# Editing a minibinder against an Actinomycetes DUF397 protein

The target is a DUF397 domain-containing protein from Actinomycetes, possibly represented here by a single domain.

Target sequence: MYSNGVPADSITNVTWVKATASDGIGGNCVEIARLEEGHVALRNSRDTSGPALVYNSAEWKAFLAGAKSGEFDGMTV

Starting minibinder: GSDSDESKDSKGVRVARASARSLARAEREAAKESGKETKEEILERLEDTLDNLANFLKDYLGLSDKKAERVKKVMVKGIKEVLEQ

The two are predicted to dock like this:
């Protein structure tokens, strides 16, 4: 099991897929890999030796649902 | 617990904040070991990653610019809190 923040290049034997409809001119996109047990890893396509975000299935669903439903809109920044 | 009085935060917010803090801690430790990257350089790289995440959220979820920017700002705040410790 990979921890959040591990170097993205330490995640091996996975397929990284660009997660955007654009053709990626300039190379700025996240890439997503499916891991074991429904975990998901995300990396910055321009910083593949940098840290990966790693979520289990429940965390990934909660993050996306929260962003979509506006849970962040009232947060103090 | 008393800190769980903030548990009214939805799980999505908690996940985002925790993951952002984890990224910052990992990069701070790597920079401490290498001695080659300043806190400002770490922040720039992590903001670039979160910028790309915000763009993904706009494409994948149909979020407005304002909503995606709010997610990014919450996560960036968590990063800054760690880097300034």
């Amino acid at each position: 099991m990979y921890s959040n923040g591990v170097p993205a290049d330490s995640i091996t034997n996975v397929t990284w897929v660009k997660a955007t409809a654009s053709d990626g001119i300039g190379g700025n996109c996240v890439e997503i890999a499916r891991l074991e047990e429904g975990h998901v890893a995300l990396r910055n396509s321009r910083d593949t030796s940098g840290p990966a975000l790693v979520y289990n299935s429940a965390e990934w669903k909660a993050f996306l649902a929260g962003a979509k439903s506006g849970e962040f809109d009232g947060m103090t920044v | 617990g008393s800190d769980s009085d903030e548990s009214k935060d939805s799980k999505g917010v908690r996940v985002a904040r925790a993951s952002a803090r984890s990224l910052a801690r990992a990069e701070r430790e790597a920079a401490k070991e290498s001695g080659k990257e300043t806190k400002e350089e770490i922040l720039e790289r992590l903001e670039d990653t979160l910028d790309n995440l915000a763009n993904f959220l706009k494409d994948y979820l149909g979020l407005s610019d304002k909503k995606a920017e709010r997610v990014k700002k919450v996560m960036v705040k968590g990063i800054k809190e760690v880097l300034e410790q």

All structures here were predicted, and every binding outcome was computed from them rather than measured.

## Near target Phe72 and Asn44

Trial 1 made the binder edits Val13→Leu/Val15→Ile, and computed binding went down sharply from the starting design. Both residues sat in helix 1. Ile15 kept valine's contacts with target Tyr55 and Glu59, while Leu13 stayed on target Phe72 and Met75 but left Glu71. Binder Ala16 and Arg70 also lost touch with target Phe72. Each edit added only one carbon, so this surface may have had little room to spare.

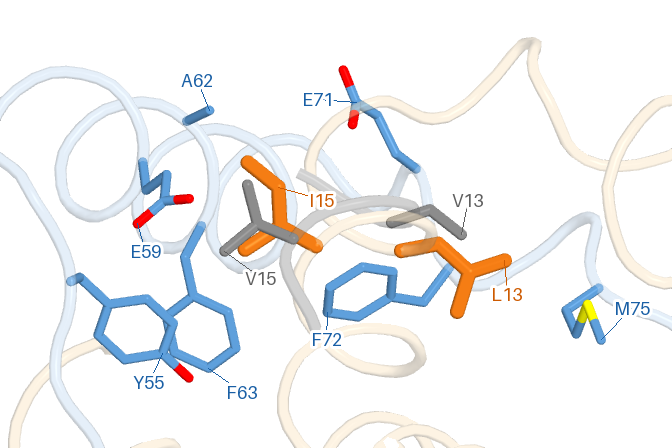
Val13→Leu/Val15→Ile near target Tyr55, Glu59 and Phe72, with old side chains in gray, new ones in orange and target residues in blue. In every panel, a dashed line is a polar contact in that particular model; the text follows the consensus of the predictions, so the two can differ.

Trial 2, Asn52→Gly in helix 2, ranked level with the starting design and was not kept. Asparagine had rested against target Asn28 and Cys29 and hydrogen-bonded to Asn44, whereas glycine only grazed that area. Binder Asp48 and Asn55 formed new hydrogen bonds to target Asn28, which may have made up the difference.

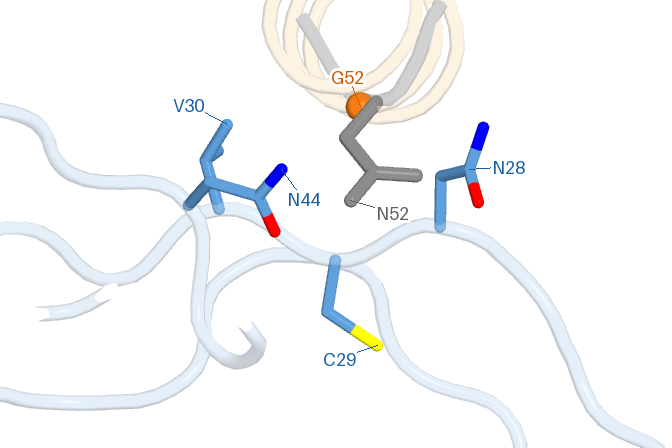
Asn52→Gly beside target Asn28, Cys29, Val30 and Asn44.

With Ala16→Arg/Ser22→Glu in trial 3, the design was predicted to bind far worse. In helix 1, Ala16 had fitted against target Phe63 and Phe72, and Ser22 against Asn4. The variant could not be placed reliably on the target, so its contacts were unknown. A long, charged arginine plausibly had no room where a methyl group had met aromatic rings, although Glu22 may have contributed.

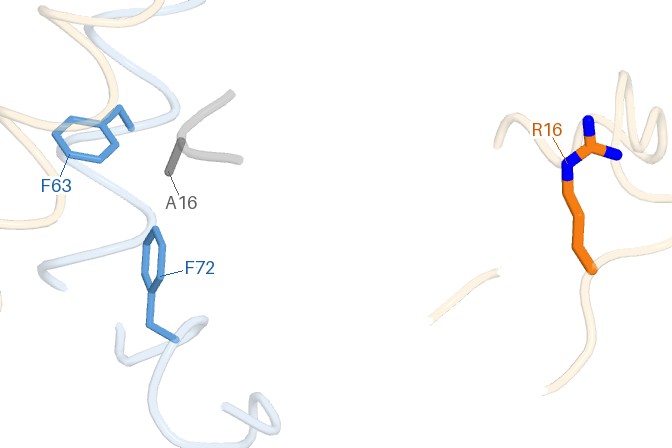
Ala16→Arg near target Phe63 and Phe72, with the variant overlaid on the earlier design's pose.

## Target Asp73, Arg46 and their surroundings

Trial 4 introduced Lys67→Arg in helix 3, and the modelled interaction got stronger. Lysine had formed a salt bridge with target Asp73. Arginine preserved it, added a hydrogen bond to the backbone of target Lys68 and lay against Gly70, while binder Val71 gained contact with target Ala67. Arginine's broad guanidinium group can donate hydrogen bonds in several directions, which probably let it serve the acid and the backbone together. This design became the running best.

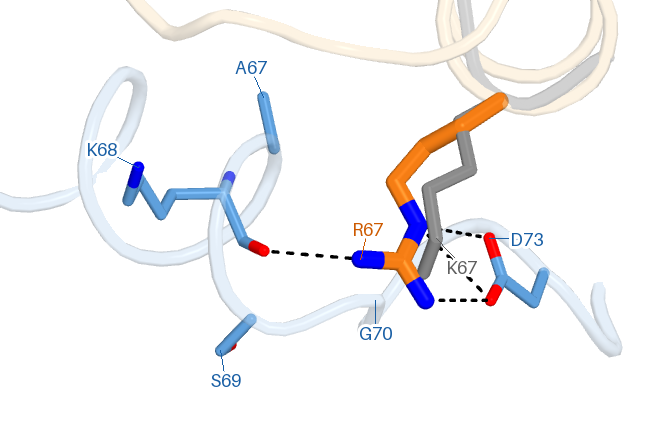
Lys67→Arg alongside target Lys68, Gly70 and Asp73.

Ala18→Phe/Asp48→Val, in trial 5, ranked far below the new running best. Ala18 in helix 1 had only brushed target Asn4, and phenylalanine found no consistent partner. Asp48 in helix 2 had made a hydrogen bond to target Asn44 and a salt bridge with Arg46, neither of which valine could form. The binder shifted, losing the contacts of its residues 10 to 12 with target Glu71 and Ala62. Removing the acid was a plausible cause, though it was not tested alone.

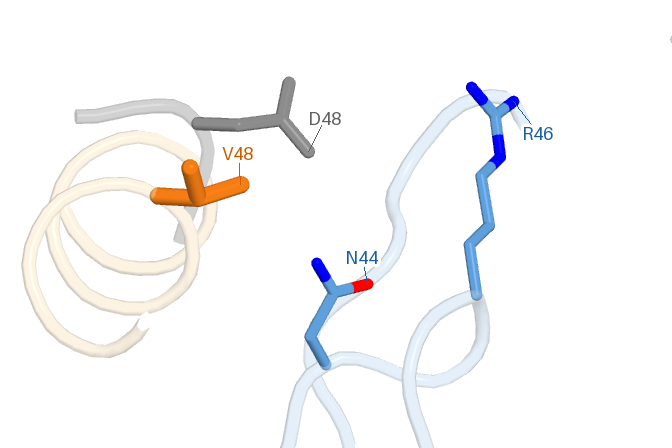
Asp48→Val facing target Asn44 and Arg46.

In trial 6, Leu57→Ser/Leu63→Asn left the modelled interaction much weaker. Leu57 in helix 2 had touched target Phe63, and Leu63 in the following loop had touched target Ala67. No trustworthy pose emerged for the variant. Smaller, polar side chains probably covered this hydrophobic surface poorly, and they may also have loosened the binder's own fold.

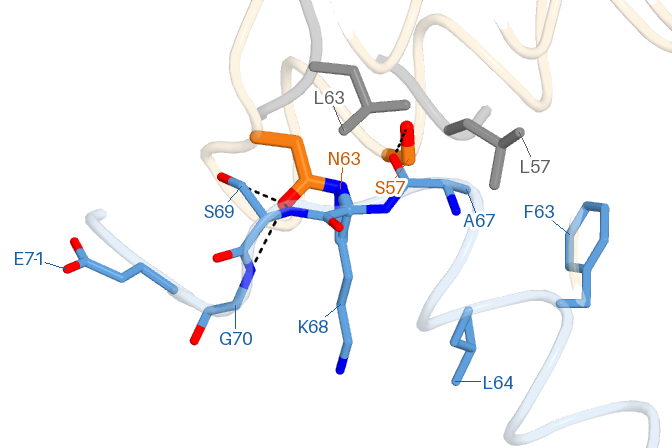
Leu57→Ser/Leu63→Asn near target Phe63, Leu64 and Ala67.

Trial 7 paired Arg45→Val/Asn52→Leu in helix 2, and computed binding fell steeply. Valine scarcely reached target Asp47, with which arginine had formed a salt bridge. Leu52 sat against target Asn28, Cys29 and Asn44 but could not hydrogen-bond through its side chain. Since glycine had given up the same bond without a penalty, the missing salt bridge was the likelier explanation.

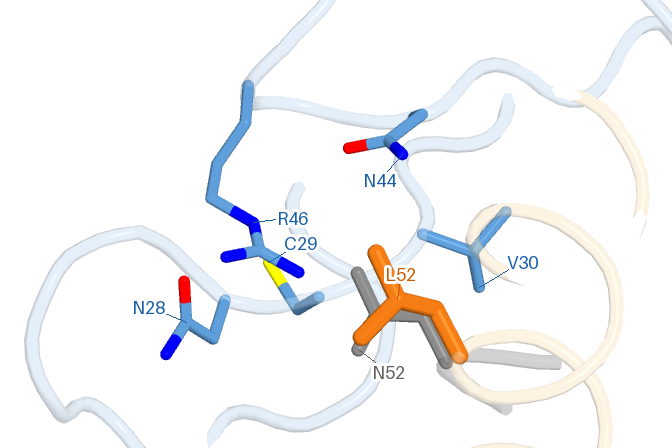
Asn52→Leu among target Asn28, Cys29 and Asn44.

## The start of helix 1 and target Glu71

The edits of trial 8, Ser10→Ala/Lys11→Arg, left computed binding about where it was and were not adopted. Residue 10, in the loop before helix 1, still touched target Glu71, and residue 11 still touched target Ala62. Binder Val13 gained a backbone hydrogen bond to target Glu71. Unlike Arg67, the new arginine found no additional polar partner, which may explain why the same swap achieved little here.

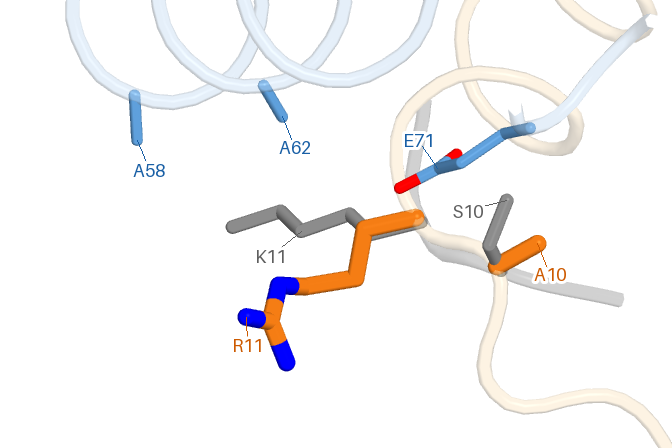
Ser10→Ala/Lys11→Arg near target Ala58, Ala62 and Glu71.

Trial 9 tested Gly12→Lys/Leu61→Gln, which was predicted to bind much worse. Gly12 in helix 1 had hydrogen-bonded to target Glu71 through its backbone. Lysine instead made a salt bridge there and spread over target Ala62, Ala65 and Gly66, while binder Ser10 and Lys11 lost their contacts. In helix 2, Gln61 kept leucine's contact with target Leu64 but lost Lys68. Either crowding at 12 or polarity at 61 could have outweighed the new salt bridge.

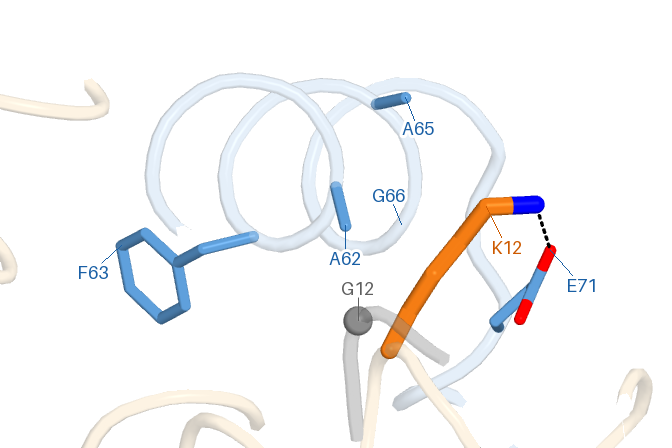
Gly12→Lys against target Ala62, Ala65, Gly66 and Glu71.

Ser10→Thr, alone in trial 10, ranked much the same as the running best and was set aside. Threonine kept the contact with target Glu71 and added a hydrogen bond to it. Such a bond from a loop probably competes with water and so gains little.

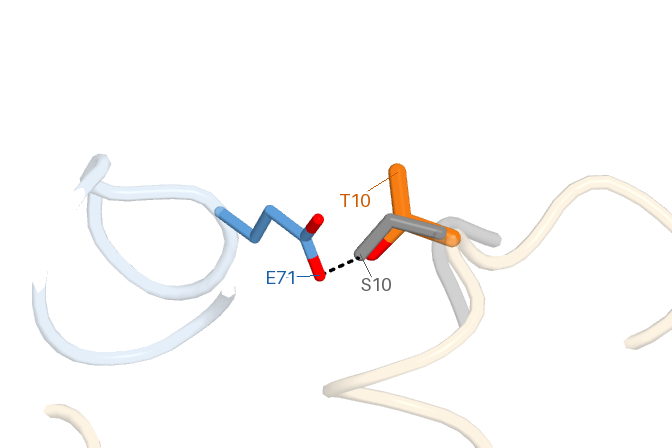
Ser10→Thr next to target Glu71.

## Along the target's strands and loops

For Arg17→Lys/Thr49→Leu in trial 11, computed binding went up. Residue 17 in helix 1 only skimmed target Met75, before and after. In helix 2, leucine gave up threonine's hydrogen bond to target Asn44 but stayed against that residue and extended to Arg43. Fuller nonpolar packing on this strand may have been worth more than the bond, though the edits were not separated. Both were carried forward, with Arg67, in the new running best.

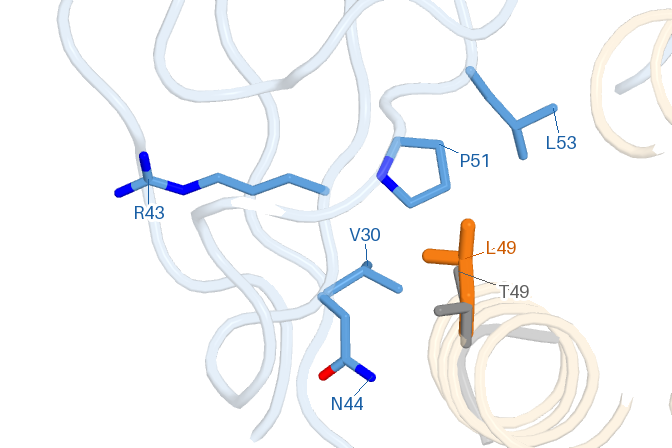
Thr49→Leu by target Val30, Arg43, Asn44, Pro51 and Leu53.

Trial 12 made the helix 1 edit Ala26→Ser, with no real change in the modelled interaction, and the running best stood. Serine remained against target Gly5 and hydrogen-bonded to its backbone, while binder Ser22 gained a bond to the backbone of target Asn4. As at position 10, the added bonds may simply have replaced bonds to water.

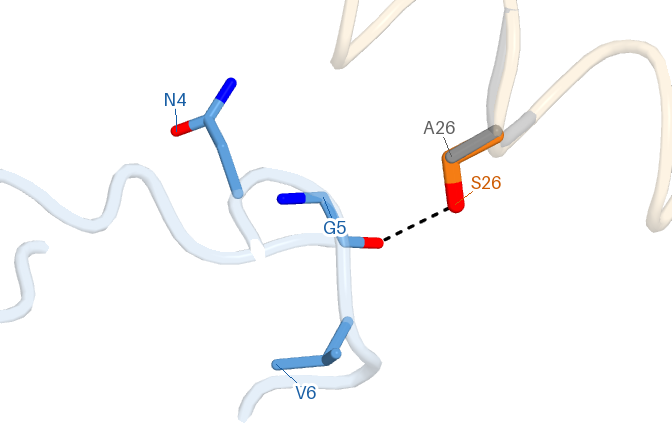
Ala26→Ser beside target Asn4, Gly5 and Val6.

Asp59→Asn/Tyr60→Thr, in trial 13, was predicted to bind about equally well and was not retained. Both helix 2 residues had been marginal, Asp59 near target Thr20 and Ala21, and Tyr60 near target Leu64. Asn59 stayed marginal, and Thr60 hydrogen-bonded to the backbone of target Ala19. Neither the charge nor the ring appeared essential at this edge.

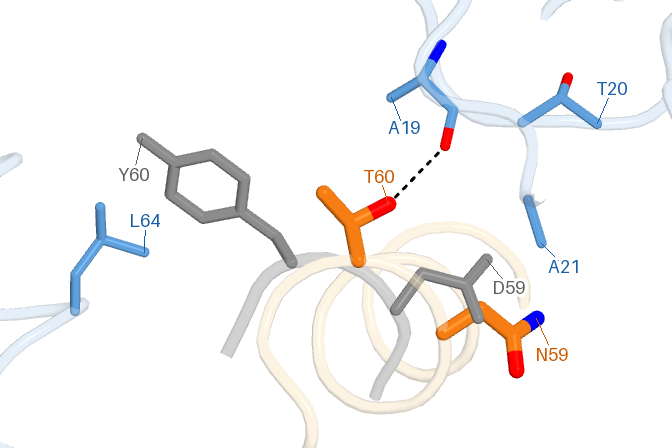
Asp59→Asn/Tyr60→Thr near target Ala19, Thr20, Ala21 and Leu64.

Trial 14 combined Leu46→Ile/Asn52→Glu in helix 2 and ranked lower. Leucine had leaned on target Pro51, but isoleucine, which branches closer to the backbone, made no lasting contact. Glu52 lay against target Cys29 and Val30, and the hydrogen bonds from binder residues 48 and 52 to target Asn44 both disappeared. Lost packing on the proline or a charge beside nonpolar residues could have been responsible.

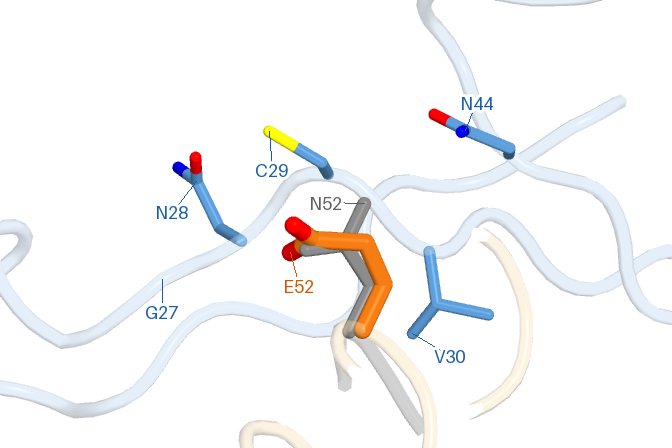
Asn52→Glu near target Asn28, Cys29, Val30 and Asn44.

After Lys11→Glu/Asn55→Asp in trial 15, computed binding held steady, so the running best remained. Residue 11 touched target Ala62 despite its reversed charge, and residue 55 in helix 2 had no regular partner in either form. Binder Gly12 lost its backbone bond to target Glu71 at no evident cost. Position 11 seemed indifferent to charge, as suits a contact with alanine.

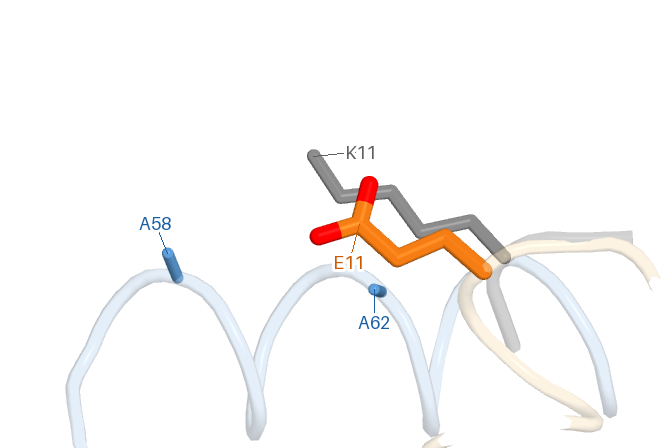
Lys11→Glu near target Ala58 and Ala62.

## Around target Phe63, Asp47 and Val30

Trial 16, Leu61→Ala/Val71→Met, made the modelled interaction far weaker. Alanine still touched target Lys68 but fell short of Leu64. In helix 3, methionine kept valine's contacts with target Phe63 and Phe72 but lost Ala67. This was the second large drop involving Leu61, which suggested that a full-sized hydrophobic side chain mattered there, although each drop came with another edit.

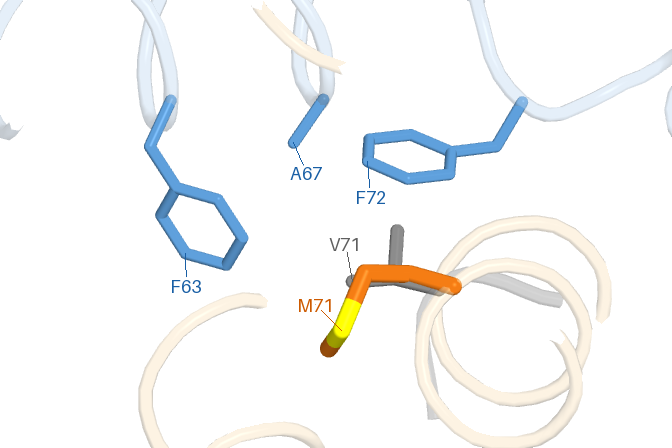
Val71→Met against target Phe63, Ala67 and Phe72.

The Arg45→Tyr/Lys77→Thr design of trial 17 ranked far lower. Tyrosine touched target Asp47 and Pro51 and hydrogen-bonded to Asp47, but it could not supply arginine's charge. In helix 3, Thr77 stayed on target Val77 but lost lysine's bond to the backbone of target Thr76. Binder Arg70 also lost its bond to the backbone of target Met75. Together with trial 7, this pointed to the Arg45 salt bridge without isolating it.

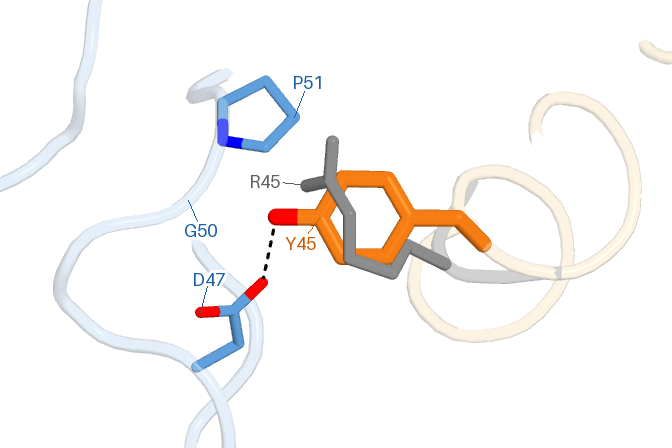
Arg45→Tyr beside target Asp47, Gly50 and Pro51.

In trial 18, Asn52→Leu/Phe56→Ala was predicted to bind much like the running best, which it did not replace. Phe56 in helix 2 had covered target Ala19, Val30, Ile32 and Trp60, and alanine left most of that patch bare. Leu52 lost asparagine's bond to target Asn44 but reached Val30, perhaps compensating in part. The contacts did not fully explain why losing the ring cost so little. The tolerance of Leu52 here did cast further suspicion on Arg45→Val in trial 7.

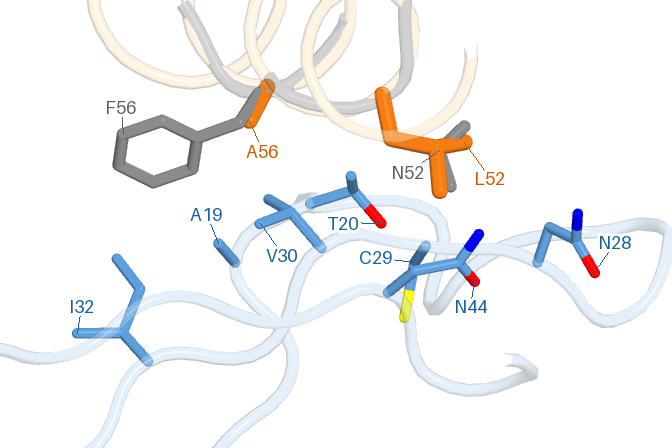
Asn52→Leu/Phe56→Ala near target Ala19, Cys29, Val30, Ile32 and Asn44.

Trial 19 applied Val13→Ile/Arg67→Lys, and computed binding went down. Ile13 matched valine's contacts with target Glu71, Phe72 and Met75. Lys67 kept the salt bridge to target Asp73 but lost Gly70 and the backbone bond to Lys68, and binder Val71 came away from target Ala67. Undoing the edit of trial 4 could account for the decline, so the effect of Ile13 remained uncertain.

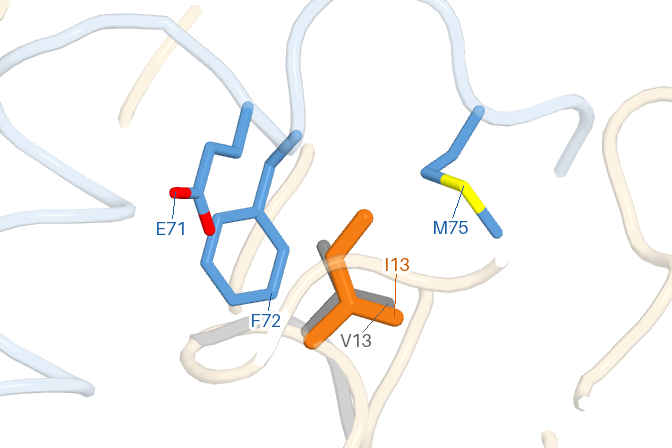
Val13→Ile against target Glu71, Phe72 and Met75.

## The whole interface

The best design overall came from trial 11 and carried Arg17→Lys/Thr49→Leu/Lys67→Arg. It was predicted to bind far better than the starting design, with a confidently modelled interface.

Final minibinder: GSDSDESKDSKGVRVAKASARSLARAEREAAKESGKETKEEILERLEDLLDNLANFLKDYLGLSDKRAERVKKVMVKGIKEVLEQ

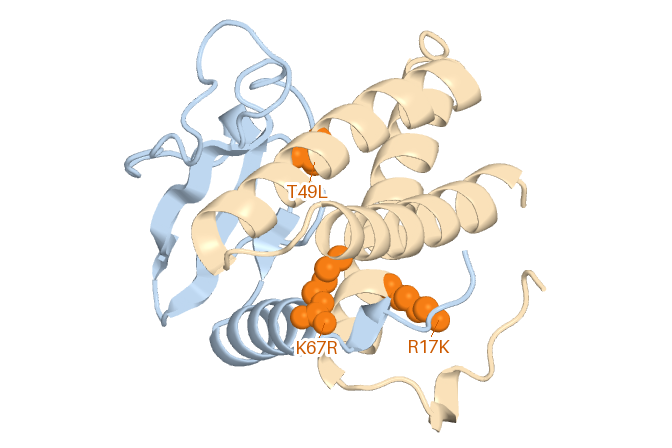
The final complex, with the target in pale blue, the binder in pale orange and the side chains that differ from the start as orange spheres.

The predictions favor a close hydrophobic fit around target Phe63 and Phe72, supplied by binder Val13, Ala16, Leu53, Leu57, Val71, Val74 and Met75. They also favor keeping Val15 on target Tyr55, and leucines at binder positions 46, 61 and 63 on target Pro51, Leu64 and Ala67, respectively. Leucine at 49 appears to suit the strand bearing target Arg43 and Asn44.

Among charged residues, the clearest computed preference is for binder Arg67, which reaches both target Asp73 and the nearby backbone. Arg45 opposite target Asp47 and Asp48 near target Asn44 and Arg46 also look worth keeping, although that evidence comes only from paired edits.

The predictions argue against adding bulk at binder positions 12 to 16, shrinking the interface leucines or making them polar, and removing the charge at 45. They leave more freedom at binder positions 10, 11, 26, 55, 59 and 60, and some at 52 and 56. Extra hydrogen bonds at the edges brought no computed gain, so the predictions favor preserving the hydrophobic fit and the arginine salt bridges first.